# Fitting a minibinder strand to a DUF4402 protein

A histidine on a target loop marks one end of this binding site, where a strand, a loop and a helix of the starting binder converged. The target is a DUF4402 domain-containing protein from an unclassified Porphyrobacter, and the binder is a 63-residue miniprotein.

Target sequence: MPFAVWTNAPCTLRNGAAGMWPSGAAFVLLGAAAALPCMAQESETDASASLIQPLVINGAQPLEFGTLAIPPQGECVYELDVAGRTNAPGGICQFIGGDRFAARFTLSCAASALVQYQMIHTNTAPAGAEFSAPSGVMEVDGAGPGPAFQTLPCDTDGISEVAGAGRLIVRAGTVHGFTGAVGTIRLEVAYD

Starting binder: MRRRRRWIRAYEYKVFALIIDRGPSDDELRRLRRRYRRARRRGGSVYERDEDGRLRPLRRFRA

Modelled complex:
Amino acid sequence: MPFAVWTNAPCTLRNGAAGMWPSGAAFVLLGAAAALPCMAQESETDASASLIQPLVINGAQPLEFGTLAIPPQGECVYELDVAGRTNAPGGICQFIGGDRFAARFTLSCAASALVQYQMIHTNTAPAGAEFSAPSGVMEVDGAGPGPAFQTLPCDTDGISEVAGAGRLIVRAGTVHGFTGAVGTIRLEVAYD
Amino acid sequence: MRRRRRWIRAYEYKVFALIIDRGPSDDELRRLRRRYRRARRRGGSVYERDEDGRLRPLRRFRA
Repeated sequence: MPFAVWTNAPCTLRNGAAGMWPSGAAFVLLGAAAALPCMAQESETDASASLIQPLVINGAQPLEFGTLAIPPQGECVYELDVAGRTNAPGGICQFIGGDRFAARFTLSCAASALVQYQMIHTNTAPAGAEFSAPSGVMEVDGAGPGPAFQTLPCDTDGISEVAGAGRLIVRAGTVHGFTGAVGTIRLEVAYD
Repeated sequence: MRRRRRWIRAYEYKVFALIIDRGPSDDELRRLRRRYRRARRRGGSVYERDEDGRLRPLRRFRA
């Protein structure tokens, strides 16, 4: 009987003094079997299971290529890895100067909870140049460079670190003296 | 596809470069590097993605 469940709940006894009506209280207490919705309380628990620490991303470092040469013909492929290191292209393809940095983010998260990471590169480079994601584009917590989508546990301290790599093709005919944004890197995170 | 997630937190950085021909004059290179430093001061933006995949900006985290 669903009404028996009404009677049994520990919460039902919260009306404890109500049993002090010896004459009419019996019917009221049976009617107050509505205070026995312990099965409803179980239904309430089905709905209430979502107390998870909010994900918070902070930026630490934008990706910067520094100063790059335009080749007289053909193209140069400039890459920065997740540690901000470059393969020197050599010859006509040179990092001329300026500071170079990989992208870096920090994430506050529930310790050890699985987090989905997605890193998205969008090109905004001028005509003749093209920004994109290289191989080994994302590294989480020093686990080695990997793909743009990874599912990994949040660090045991509740703070994970994410590094992002970048690739920029510069072709002959790219406008001289371009300075500014060649693209964006977006880190998206969600609990798994 | 994981469309059941309702709250995706995002952070977006601009990526910067100065792109030049070989052999600019010293004066031109100084001018270009000043412009680069100004462009670089811009920070990232925070977004959230709704269930339909649309991005909505929350606020910038970096000046």

The binder's first strand lay between two stretches of target backbone, hydrogen-bonding to both. All structures and outcomes here come from computer prediction, with nothing measured in an experiment. Each step mutated the working design, the best one up to that point.

## The strand near the target's His176

Step 1 was Ile20Val + Ala39Arg. Ile20 had touched the target's Thr67, Ile96 and His176, while Ala39 had no lasting contact. The modelled interaction got stronger, and this became the working design. Val20 gave up Ile96 but kept its backbone hydrogen bonds, and Arg39 reached from the helix to the target's Thr179. Valine suits strands, though either mutation could have been responsible.

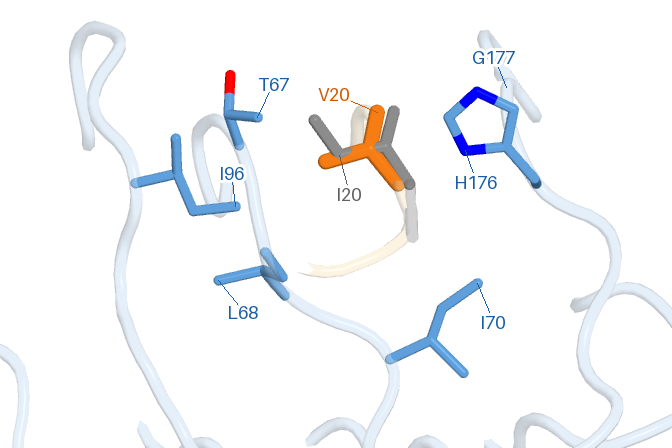
Ile20Val near Thr67, Ile96 and His176, with the old side chain gray, the new one orange and target residues blue. The close-ups each come from a single predicted structure, whose polar contacts are dashed; a bond that most other predictions lack is treated as absent in the text.

Step 2 tried Arg5Glu + Leu18Phe + Leu55Gln. Arg5 had been free of the target, Leu18 had rested on its Thr67 and Thr179, and the binder's Leu55 on its Arg186. The modelled interaction became far weaker, and the mutations were dropped. No reliable placement of the binder emerged, leaving no contacts to explain why.

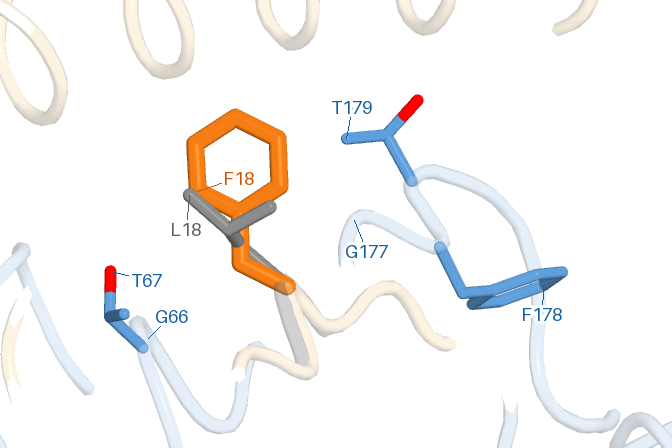
Leu18Phe beside the target's Gly66, Thr67 and Thr179.

Step 3 combined Ile19Val + Arg22Tyr + Gly44Glu. Ile19 had nestled against the target's Ile70, Thr174 and Phe178, Arg22 had met its Ile92, and Gly44 had no partner. The modelled interaction weakened, so the working design stayed. Tyr22 retained Ile92 and Glu44 found nothing, but Val19 lost Thr174, perhaps filling this largely nonpolar patch less well.

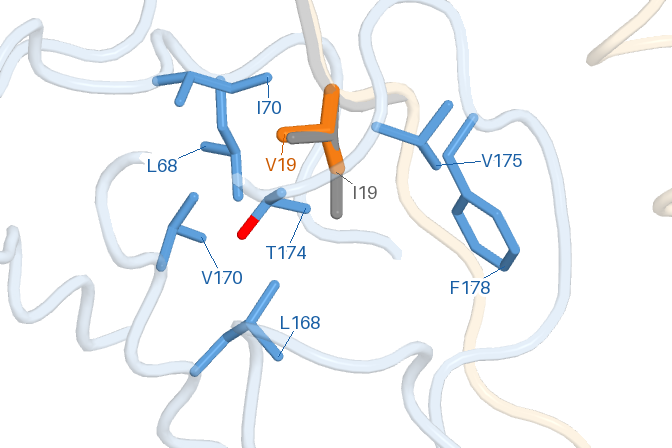
Ile19Val among the target's Ile70, Thr174 and Phe178.

## The middle of the strand

Step 4 made Tyr13Phe + Ala17Ile. Tyr13 had lain against the target's Pro62 and Phe105 and hydrogen-bonded to nearby backbone, while Ala17 had touched its Phe65 and Val182. A much weaker modelled interaction ruled the pair out. The binder could not be placed with confidence, so lost hydrogen bonds and added bulk both remained possible causes.

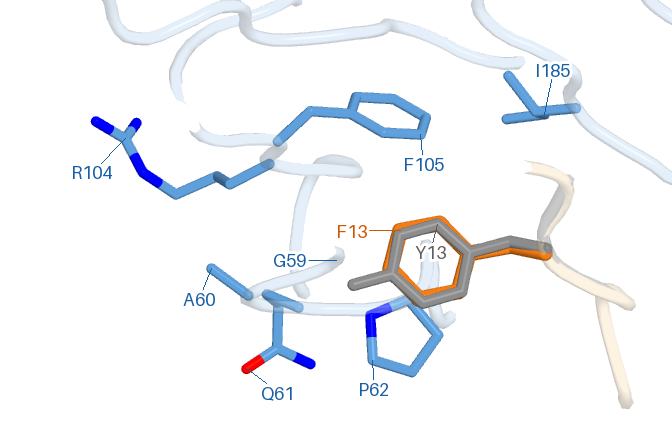
Tyr13Phe near the target's Gln61, Pro62 and Phe105.

Step 5 introduced Trp7Thr + Val15Ile + Leu55Glu. Trp7 had touched the target's Pro54 and Leu55, Val15 its Leu63, Phe65, Phe131 and Ile185, and the binder's Leu55 its Arg186. The modelled interaction strengthened, and all three were kept. Thr7 only grazed the target. Ile15 held the same neighbours, plausibly filling their hydrophobic pocket more fully, and Glu55 formed a salt bridge with Arg186, despite lying near the target's like-charged Glu188.

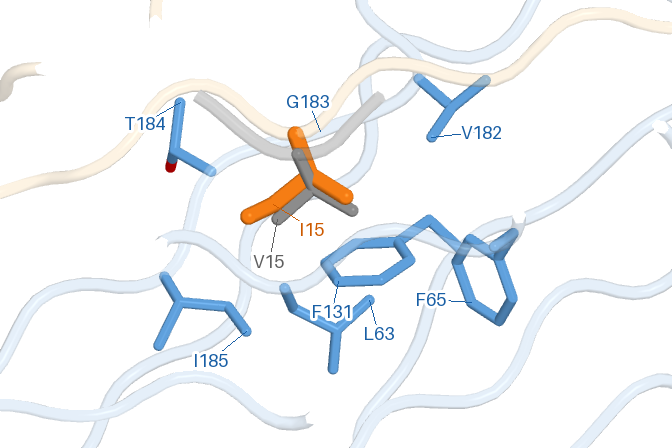
Val15Ile among the target's Leu63, Phe65, Phe131 and Ile185.

## The strand beside the target's Thr67

Step 6 tested Ala10Ile + Leu18Phe + Ile19Leu. Ala10 had faced the target's Arg186 and Glu188, Leu18 its Thr67, and Ile19 its Ile70 and Phe178. The modelled interaction came out weaker, and the set was discarded. Ile10 kept its neighbours, while Phe18 added the target's Thr179 and Leu19 its Leu68. Extra contacts evidently need not mean a better fit, and these did not explain the decline.

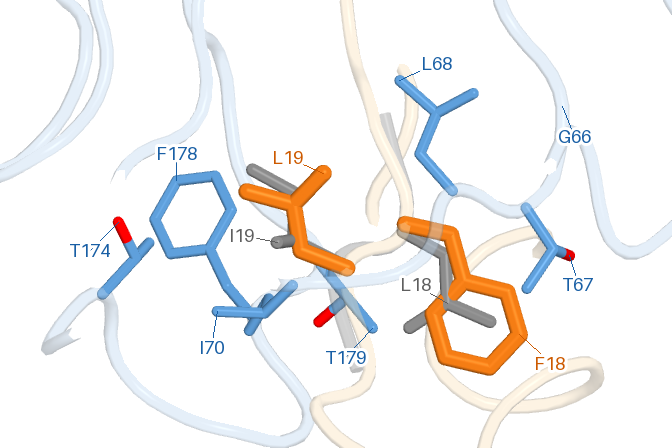
Ile19Leu and Leu18Phe near the target's Thr67, Leu68, Ile70 and Phe178.

Step 7 brought Leu18Lys + Leu32Pro + Arg42Lys + Glu55Tyr. Leu18 had touched the target's Thr67, Leu32 its Gly177 and Arg42, faintly, its Pro62; Glu55 had paired with Arg186. The modelled interaction lost strength, and none was retained. Lys18 preserved the old contacts, but the other three lost theirs. Proline may have distorted the helix, since the binder's Glu28 and Arg35 also lost target contacts.

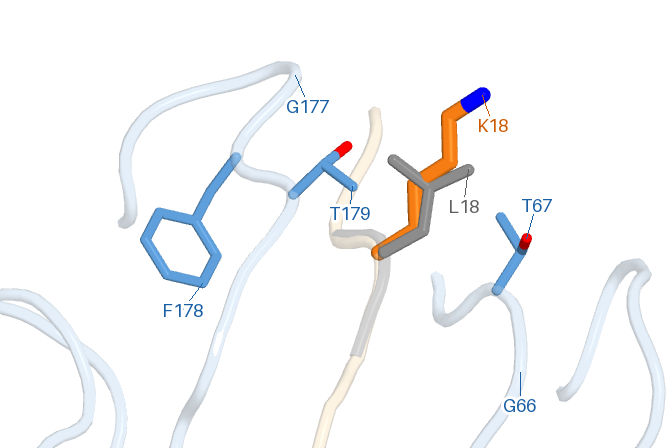
Leu18Lys beside the target's Gly66 and Thr67.

Step 8 was Val20Ile + Asp21Asn + Glu55Leu. Val20 and Asp21 had both touched the target's His176, and Glu55 still bridged to its Arg186. The modelled interaction was essentially unchanged, so the working design stood. Ile20 regained the target's Ile96, Asn21 kept the backbone hydrogen bond to His176, and Leu55 leaned on Arg186. Unless effects cancelled, neither valine at 20 nor these two negative charges were essential.

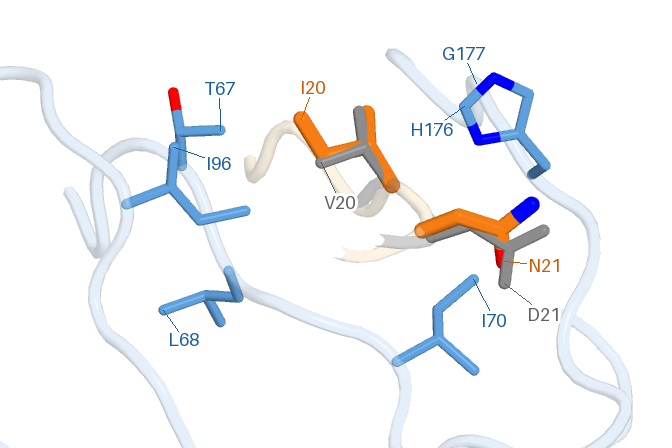
Val20Ile and Asp21Asn near the target's Thr67, Ile96 and His176.

## The strand over the target's Ile57 and Phe105

Step 9 joined Arg9Ile + Tyr13Phe + Phe61Val. Arg9 had touched the target's Leu55 and hydrogen-bonded to its backbone, Tyr13 had bonded to the backbone of its Ala60, Gln61 and Arg104, and Phe61 had no steady partner. The modelled interaction grew stronger, and the three were carried forward. Ile9 covered the target's Leu55 and Ile57, a sensible nonpolar match, while Val61 stayed clear. Phe13 lost those hydrogen bonds but kept Pro62 and Phe105. The hydroxyl thus appeared dispensable, shifting suspicion for step 4 toward Ala17Ile.

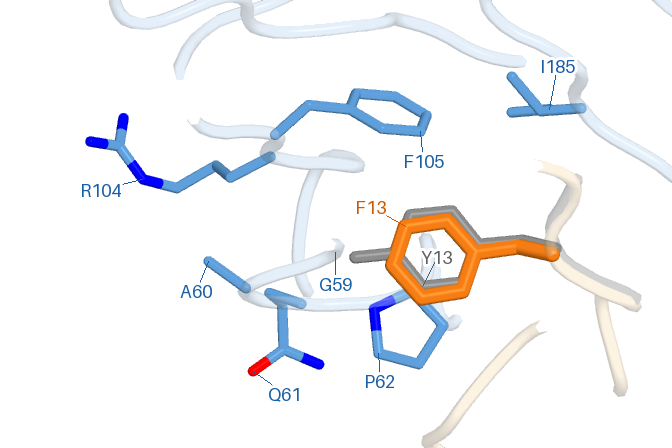
Tyr13Phe amid the target's Ala60, Gln61, Pro62, Arg104 and Phe105.

Step 10 tried Tyr11Asn + Asp21Glu + Arg22Gln + Arg35Ala. Tyr11 had spanned the target's Ile57, Asn58, Gly59 and Phe105. Asp21 had met its His176, Arg22 had brushed Ile70, and Arg35 had hydrogen-bonded to the Gly177 backbone. The modelled interaction weakened sharply, and the set was rejected. Glu21 and Gln22 kept their contacts, but Ala35 had none. Asn11 bonded to the Ile57 backbone yet lost Asn58 and Gly59, suggesting that a small polar group covers this surface poorly.

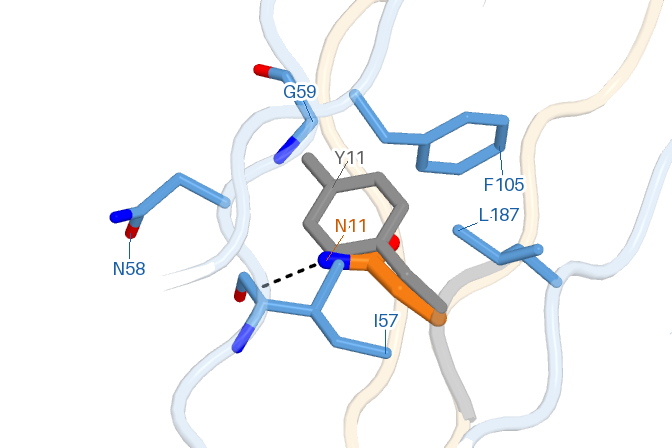
Tyr11Asn near the target's Ile57, Asn58, Gly59 and Phe105.

Step 11 made Tyr11Phe + Phe16Tyr + Pro24Val + Ala63Leu. Tyr11 had covered that same surface, Phe16 had lain on the target's Gly180 and Ala181, Pro24 had skimmed its His176, and Ala63 had been unengaged. With a stronger modelled interaction, this became the working design. Both new aromatics kept their predecessors' contacts, Val24 settled against His176, and the binder's Leu63 brushed the target from Gly59 to Pro62. The gain may have been shared among small improvements in packing.

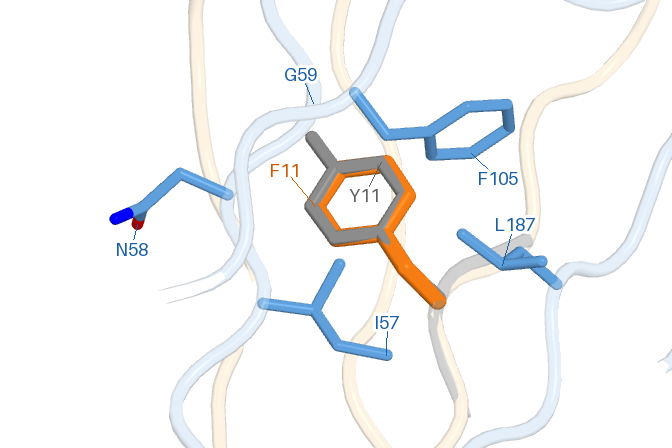
Tyr11Phe against the target's Ile57, Gly59 and Phe105.

## The helix

Step 12 tested Arg5Gly + Arg33Gln + Tyr36His. Arg5 had no partner, Arg33 had hydrogen-bonded to the target's Thr67, and Tyr36 had rested on its Thr179. The modelled interaction held about level, and nothing was adopted. Gly5 stayed free, Gln33 made only glancing contact, and His36 hydrogen-bonded to Thr179. One polar contact may have offset another.

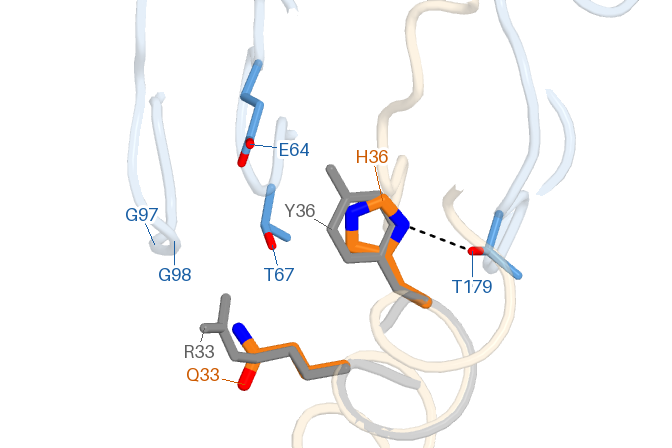
Arg33Gln and Tyr36His near the target's Thr67 and Thr179.

## Along the strand and its adjoining loop

Step 13 combined Ala10Asn + Ala17Ile + Asp21Glu + Leu63Ala. Ala10 had touched the target's Arg186 and Glu188, Ala17 its Phe65, Asp21 its His176, and the binder's Leu63, lightly, the stretch around Gln61. The modelled interaction became much weaker, and all four were dropped. Asn10 and Glu21 kept their partners, while Ala63 had none. Ile17 gained the target's Leu68, Leu168, Phe178 and Val182, but the binder's Ile15, Leu18 and Ile19 each lost a contact. Isoleucine probably crowded the strand, consistent with step 4, although Asp21Glu had also featured in step 10's large decline.

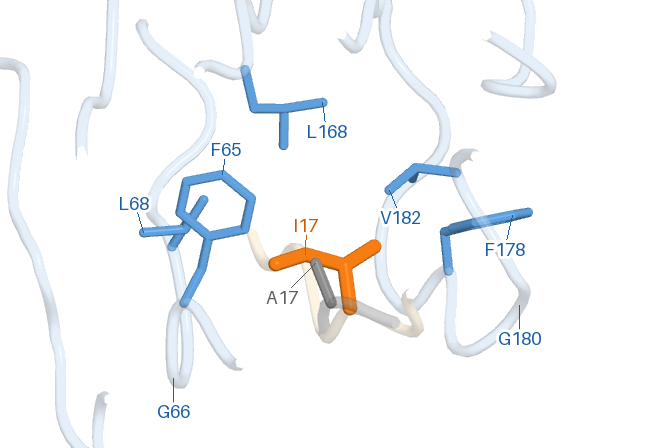
Ala17Ile among the target's Phe65, Leu68, Leu168, Phe178 and Val182.

Step 14 introduced Tyr16Lys + Val20Gln + Arg22His + Leu63Lys. Tyr16 had touched the target's Gly180 and Ala181, Val20 its Thr67 and His176, and Arg22 its Ala69 and Ile92; the binder's Leu63 had only light contacts. The modelled interaction fell steeply in strength, leaving the working design in place. Lys16 kept its neighbours, His22 lost Ile92, and Lys63 touched nothing. Gln20 traded its packing for a bond to the target's Gly177 backbone, and Asp21 and Val24 each lost a contact with His176. A loosened hold on that histidine was a plausible cause.

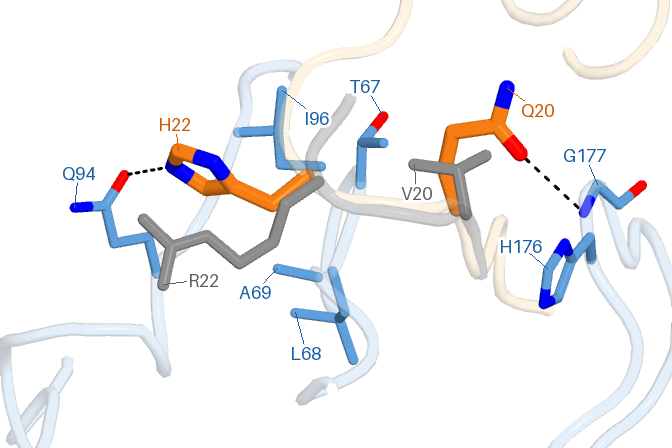
Val20Gln and Arg22His near the target's Thr67, Ala69, His176 and Gly177.

Step 15 was Phe11Trp + Arg33Asn + Arg49Lys. Phe11 had covered the target's Ile57 and Phe105, Arg33 had hydrogen-bonded to its Thr67, and Arg49 had paired with its Glu188. The modelled interaction got weaker, and the mutations were set aside. Trp11 kept the same neighbours and Lys49 the salt bridge, while Asn33 lost the hydrogen bond. Step 12 had tolerated that loss, so tryptophan's bulk or the lysine may have mattered more, though the contacts did not settle it.

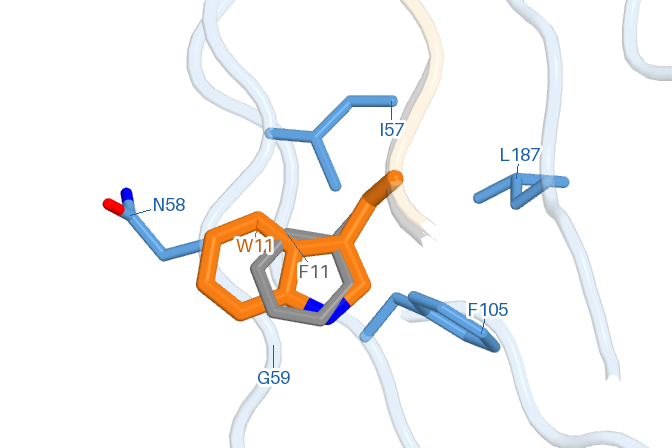
Phe11Trp against the target's Ile57, Gly59 and Phe105.

## What the target wants

The best design came from step 11 and carried the mutations of steps 1, 5, 9 and 11. Its modelled interaction was far stronger than the starting binder's, with a confidently predicted interface.

Final binder: MRRRRRTIIAFEFKIYALIVDRGVSDDELRRLRRRYRRRRRRGGSVYERDEDGRERPLRRVRL

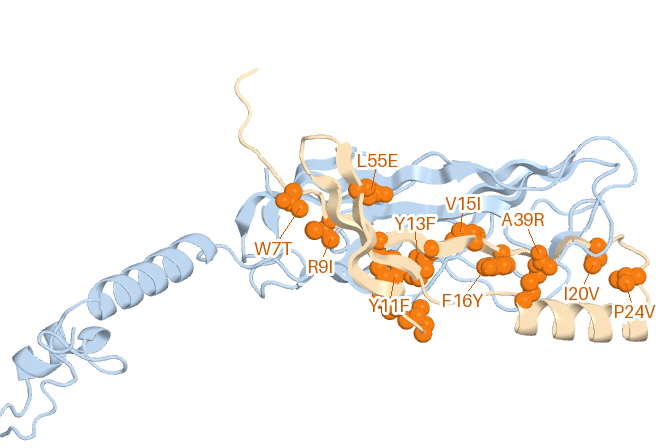
The final complex, with the target pale blue, the binder pale orange and side chains that differ from the start as orange spheres.

Mutations always came in groups, so single-position preferences remain inferences. The predictions favored a binder strand, roughly positions 9 to 20, that paired with target backbone on both sides. Along it they favored isoleucine at 9 against the target's Ile57, phenylalanine at 11 and 13 against its Phe105, isoleucine at 15 and a small alanine at 17 beside its Phe65, and isoleucine at 19 against its Ile70 and Phe178. The best design also kept alanine at 10, an aromatic at 16 and leucine at 18.

Near the target's His176, the predictions favored valine or isoleucine at 20 and aspartate or asparagine at 21. Charged binder residues lined the edges, with Glu12 and Glu55 meeting the target's Arg186, Arg49 its Glu188, and Arg40 and Arg42 its Glu64.

The predictions argued against extra bulk at 17 or 18, asparagine or tryptophan at 11, glutamine at 20, glutamate at 21 and proline within the helix.